Fitting a helical minibinder to a DUF4833 protein

A surface that mixes greasy patches, charged side chains and exposed backbone poses an awkward chemical problem: a binder must cover the nonpolar parts while replacing the hydrogen bonds that the polar parts lose with their water. Our target, a DUF4833 domain-containing protein from Peronosporaceae, offers such a surface across helices, strands and loops. Every structure and binding outcome here comes from prediction, and none from measurement.

Target sequence: MSLDFSKVENNPVPLIAEKHNKNVAFVVYRNKNKNVVVYAANIREDGTLDPENPLDVYWIMFEQDGCPREELNMIERNTAYGATVKPREGHPGEYEVTLTSLKDRVIYLSIVDGKPVGRGSINGQEGCTLERVFVLSTTSWGMPKVQHIEIHGKDAQETPRWRRRSRNRAVVSTWS

Starting binder: MRRRYRRRKGGGTPEEQIEDVIDEMLNMIELFQIRLALMEESGEATEEDYREIYEEFERNNQMYLRRLRELLRKL

The binder has 75 residues, arranged as a basic leading loop and two helices. The first helix makes most of the contacts, with Leu31 against the target's Ile75, Ala80 and Tyr81, and Gln33 hydrogen-bonded to the target backbone at Pro144 and Val146. Each variant is built on, and compared with, the best design so far, called the incumbent.

If Y5H and E58Y are made, the binder is predicted to bind about equally well. In the leading loop, His5 grazes the target's Gln64 and Glu70, where tyrosine had no steady partner. In the second helix, Tyr58 gives up glutamate's faint contact with the target's Thr174. Both positions look peripheral, and the starting design stays.

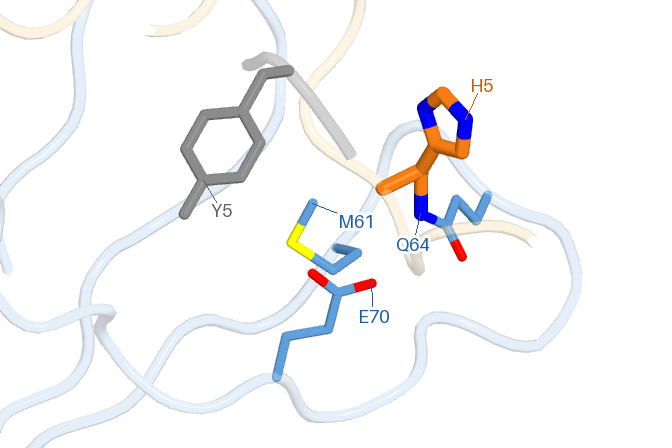
Y5H near target Met61, Gln64 and Glu70, with the old binder laid onto the new pose, the old side chain gray, the new one orange and target residues blue. Each close-up shows one of several predicted models, with close polar atoms joined by dashes; the text goes by what most predictions agree on, which may be fewer bonds.

The R35N variant's predicted affinity is lower than the incumbent's. Arg35, in the first helix, lies against the target's Thr79 and Ser101 and hydrogen-bonds to the backbone of Asn78 and Thr79, despite the like charge of target Lys103 nearby. With asparagine, the complex cannot be modelled with confidence. The shorter side chain probably cannot reach those backbone carbonyls.

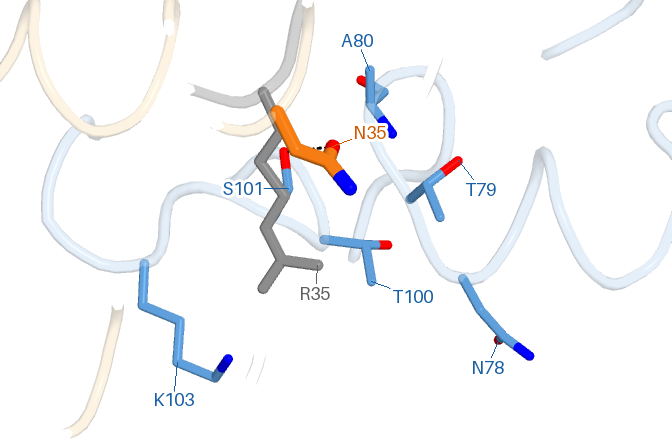
R35N beside target Asn78, Thr79, Thr100, Ser101 and Lys103.

Once E52L and N61Q are introduced in the second helix, the binder is expected to be neither tighter nor weaker. Leucine drops Glu52's marginal contact with the target's Lys103, while Gln61 keeps the hydrogen bond that asparagine made to target Thr174. One amide seems to serve as well as the other, and the incumbent stands.

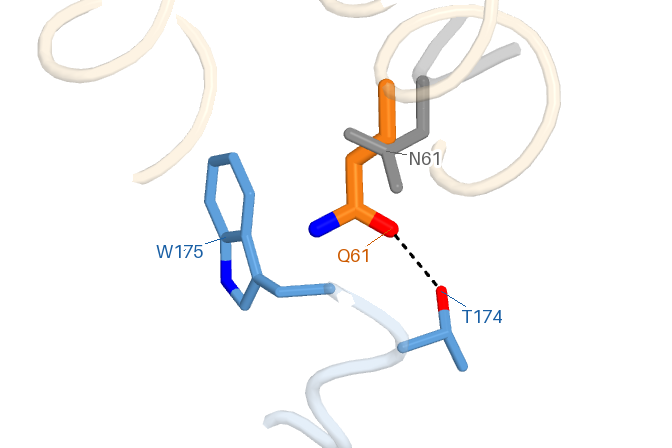
N61Q beside target Thr174 and Trp175.

If L26G and L36D are made, the binder is predicted to bind worse. Both leucines belong to the first helix and only skim the target, Leu26 around Met143 and Pro144, and Leu36 at Arg169 and Val171. The variant yields no reliable pose. Since glycine and aspartate both form helices poorly, the damage may lie in the binder's own fold, though we cannot assign it to either mutation.

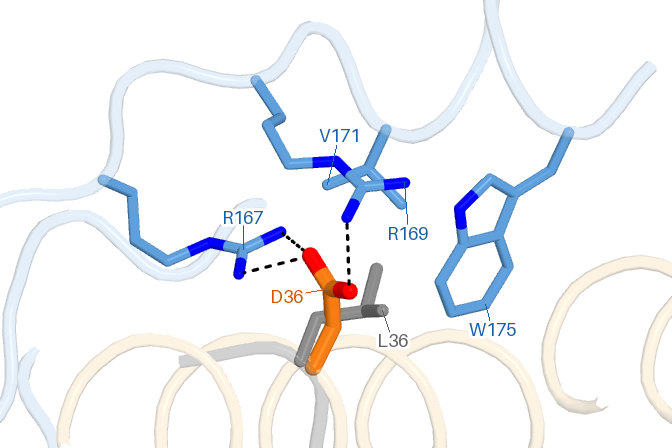
L36D near target Arg167, Arg169, Val171 and Trp175.

The R35L variant's computed affinity is far below the incumbent's, and its placement on the target is uncertain. A leucine side chain can pack but cannot replace arginine's hydrogen bonds to the target's Asn78 and Thr79. Together with the asparagine result, this suggests that the position needs both reach and a hydrogen-bond donor.

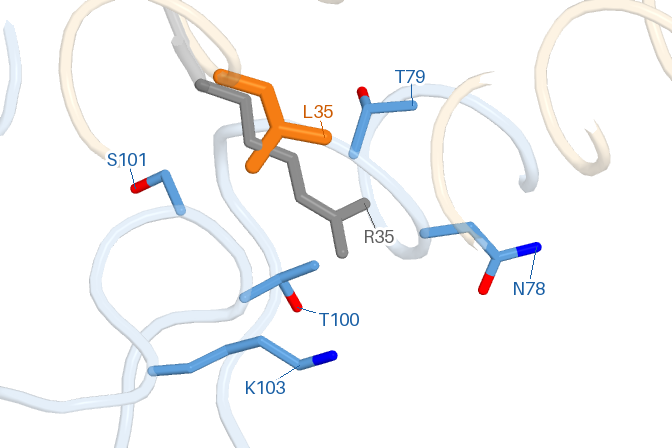
R35L beside target Asn78, Thr79, Thr100, Ser101 and Lys103.

Once E41Y and E44L are introduced, the predicted binding becomes tighter. Late in the first helix, Glu41 formed salt bridges with the target's Arg105 and Arg163; tyrosine gives these up and packs against target Leu102 and Ile151. In the following loop, Leu44 keeps glutamate's contact with target Asp104 without the like charge. Binder Arg35 also gains a hydrogen bond to the backbone of target Thr100. Better nonpolar burial or less repulsion could explain the gain, and both mutations enter the new incumbent.

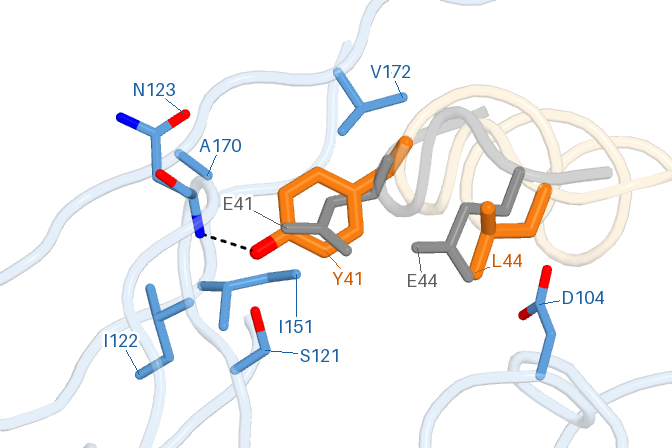
E41Y and E44L with target Asp104, Ser121, Asn123 and Ile151.

If R35K and A37L are made, the binder is expected to bind far worse. Lys35 still hydrogen-bonds to the target backbone, at Asn78 and Thr79 where the incumbent's arginine uses Thr79 and Thr100. Ala37, in the first helix, touched only target Ile149, whereas leucine also meets His148 and the stretch from Arg165 to Arg167. These contacts do not explain so large a loss, and the pair is discarded.

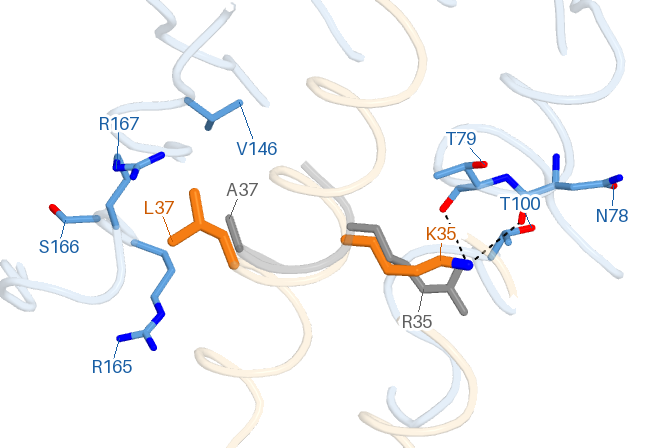
R35K and A37L with target Asn78, Thr79, Thr100, Val146 and Arg165 to Arg167.

The variant carrying R3E and S42N has a much lower predicted affinity than the incumbent. In the leading loop, Arg3 lay against the target's Trp59 and paired with its Glu76; glutamate pairs with target Arg30 instead. At the end of the first helix, Ser42 bonded through its backbone to target Arg105, which asparagine merely brushes. Binder Arg35 also loses its bonds to target Thr79 and Thr100, so either mutation may be disturbing how the helix sits.

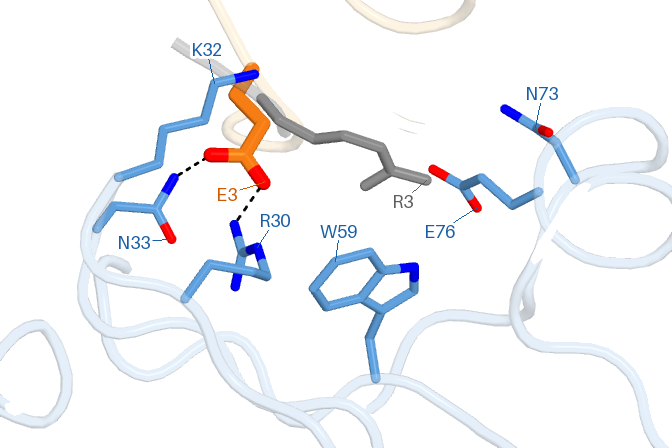
R3E among target Arg30, Lys32, Trp59 and Glu76.

Once Y41E and E56L are introduced, modelled binding is essentially unchanged. Glu41 recovers its salt bridges to the target's Arg105 and Arg163, although binder Ser42 loses its bond to Arg105. In the second helix, Leu56 packs against target Asn78, which glutamate hardly reached. The mutations may each be neutral or may cancel, and the incumbent keeps Tyr41 and Glu56.

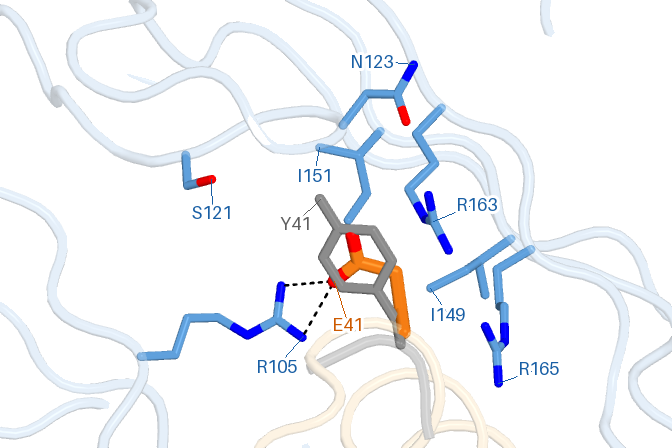
Y41E among target Arg105, Ile149, Ile151, Arg163 and Arg165.

If E30H and I53V are made, the binder should, by prediction, bind about as well as before. His30, in the first helix, preserves glutamate's hydrogen bond to the target's Ser137 and its packing on Pro144, so a negative charge seems dispensable here. Neither residue at binder position 53 touches the target steadily in this comparison. Neither mutation is kept.

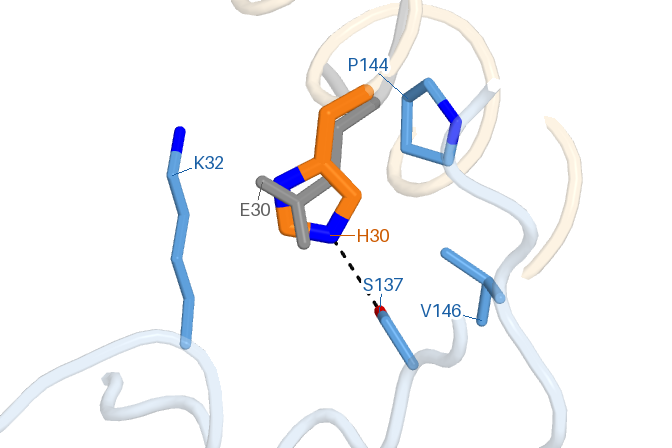
E30H beside target Lys32, Ser137, Pro144 and Val146.

The A37K variant's predicted affinity is higher than the incumbent's. Where alanine touched target Ile149, lysine lies along Val146, Gln147 and Ser176, and its backbone hydrogen-bonds to target Trp175. Binder Tyr41 now also packs against Ser173 and Trp175. No salt bridge appears, so the benefit plausibly comes from the long, flexible side chain helping the target's C-terminal segment settle against the helix. This variant becomes the incumbent.

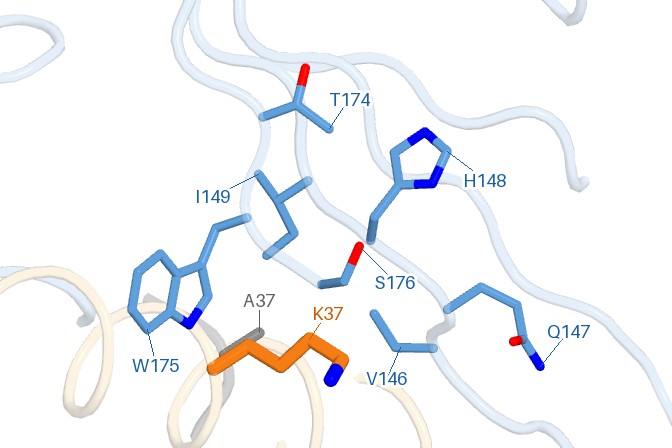
A37K among target Val146, Gln147, Ile149, Trp175 and Ser176.

Once R35K is introduced alone, the binder becomes weaker in the prediction. Lysine packs against the target's Thr79, Thr100 and Ser101 but makes none of arginine's hydrogen bonds to the backbone of Asn78, Thr79 and Thr100. Positive charge is apparently not enough: arginine's broad guanidinium group can probably bridge several carbonyls better than lysine's single amino group. Arg35 stays.

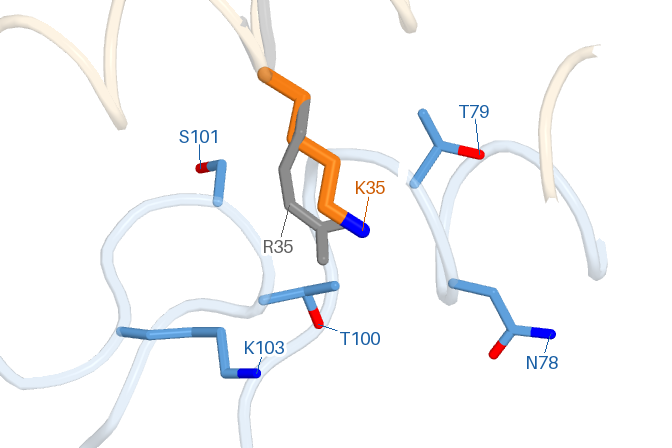
R35K beside target Asn78, Thr79, Thr100, Ser101 and Lys103.

If Y5N and L31F are made, the binder is predicted to bind far worse. Asn5 exchanges tyrosine's contact with target Glu63 for packing and a backbone hydrogen bond at Gln64. Phe31 retains leucine's contacts with target Ile75, Glu76, Ala80 and Tyr81 but loses Thr79, and binder Arg35 loses its bond to that same threonine. The ring may be too bulky for this spot, although the paired mutation leaves the cause open.

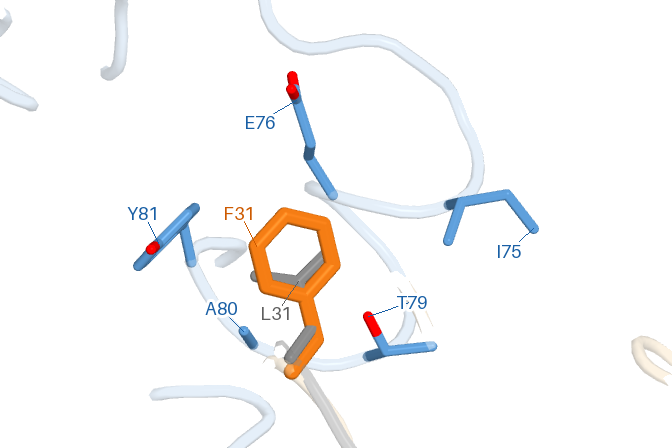
L31F against target Ile75, Glu76, Thr79, Ala80 and Tyr81.

The variant with Y41K and E52V has a lower computed affinity than the incumbent. Tyr41 packed against the target's Ile151, Ser173 and Trp175 and made hydrogen bonds with Arg105 and Asn123; lysine keeps only the Trp175 contact. Binder position 52 has no steady partner either way. The likelier culprit is therefore lysine, which lacks the ring and brings positive charge near target Arg105, where glutamate was tolerated.

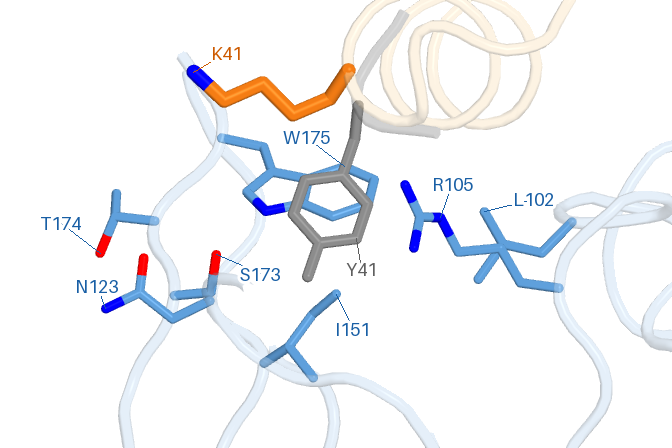
Y41K among target Arg105, Asn123, Ile151, Ser173 and Trp175.

Once E56L and R67E are introduced, the binder is predicted to become tighter. Leu56 again packs against the target's Asn78, while position 67, further along the second helix, makes no steady target contact before or after. The leading loop also rearranges: binder Arg6 gains salt bridges to target Glu70 and Glu76 as Arg4 and Arg7 lose theirs. The added packing may help, but neither mutation is tested alone. Both are carried forward.

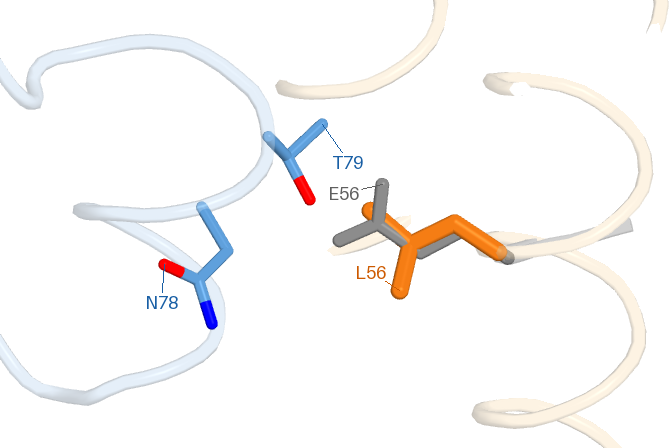
E56L beside target Asn78 and Thr79.

If L44E is made, the binder is expected to bind about equally well. Glutamate touches the target's Asp104 as leucine did, and the returning like charge has no clear cost. This hints that the earlier gain from E41Y and E44L owed more to tyrosine, though the surrounding design has since changed. Leu44 remains.

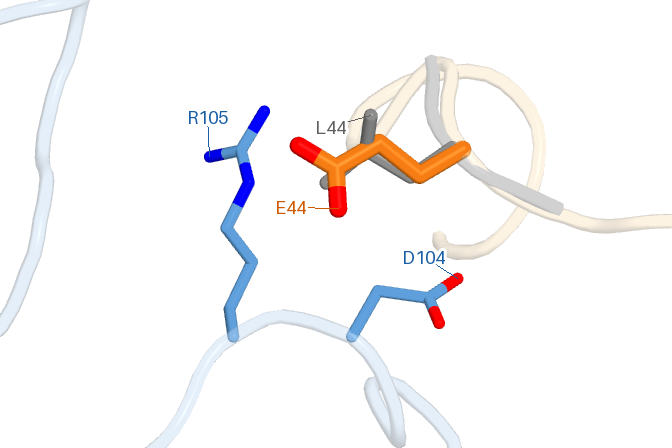
L44E beside target Asp104 and Arg105.

The best design carries A37K, E41Y, E44L, E56L and R67E. It is predicted to bind far better than the starting design, with a confidently modelled interface.

Final binder: MRRRYRRRKGGGTPEEQIEDVIDEMLNMIELFQIRLKLMEYSGLATEEDYREIYELFERNNQMYLRELRELLRKL

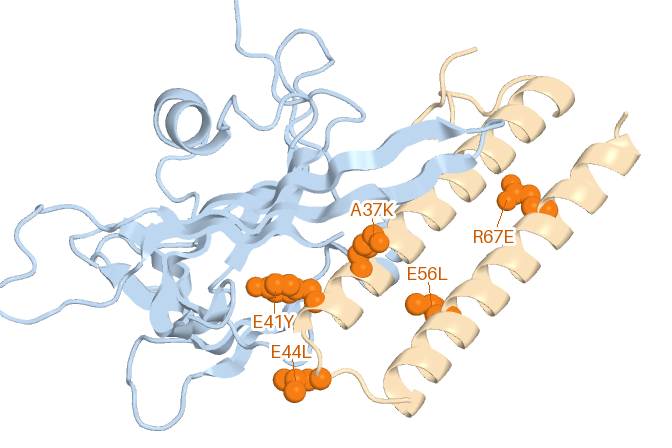
The whole final complex, with the target pale blue, the binder pale orange and side chains that differ from the start as orange spheres.

For this target, the predictions favor an interface carried by the binder's first helix. Position 35 wants arginine, directed at the target backbone of Asn78, Thr79 and Thr100; asparagine, leucine and lysine all fare worse. Lysine suits position 37, along target Val146 and Ser176, and tyrosine suits position 41, against Ile151 and Trp175. On the less certain evidence of paired mutations, keep leucine at 31 and serine at 42, and consider Leu56 together with Glu67. Positions 30, 44 and 61 accept the alternatives tried. The same paired evidence argues against an aromatic ring at 31, lysine at 41, glutamate at 3, and poor helix formers at 26 and 36.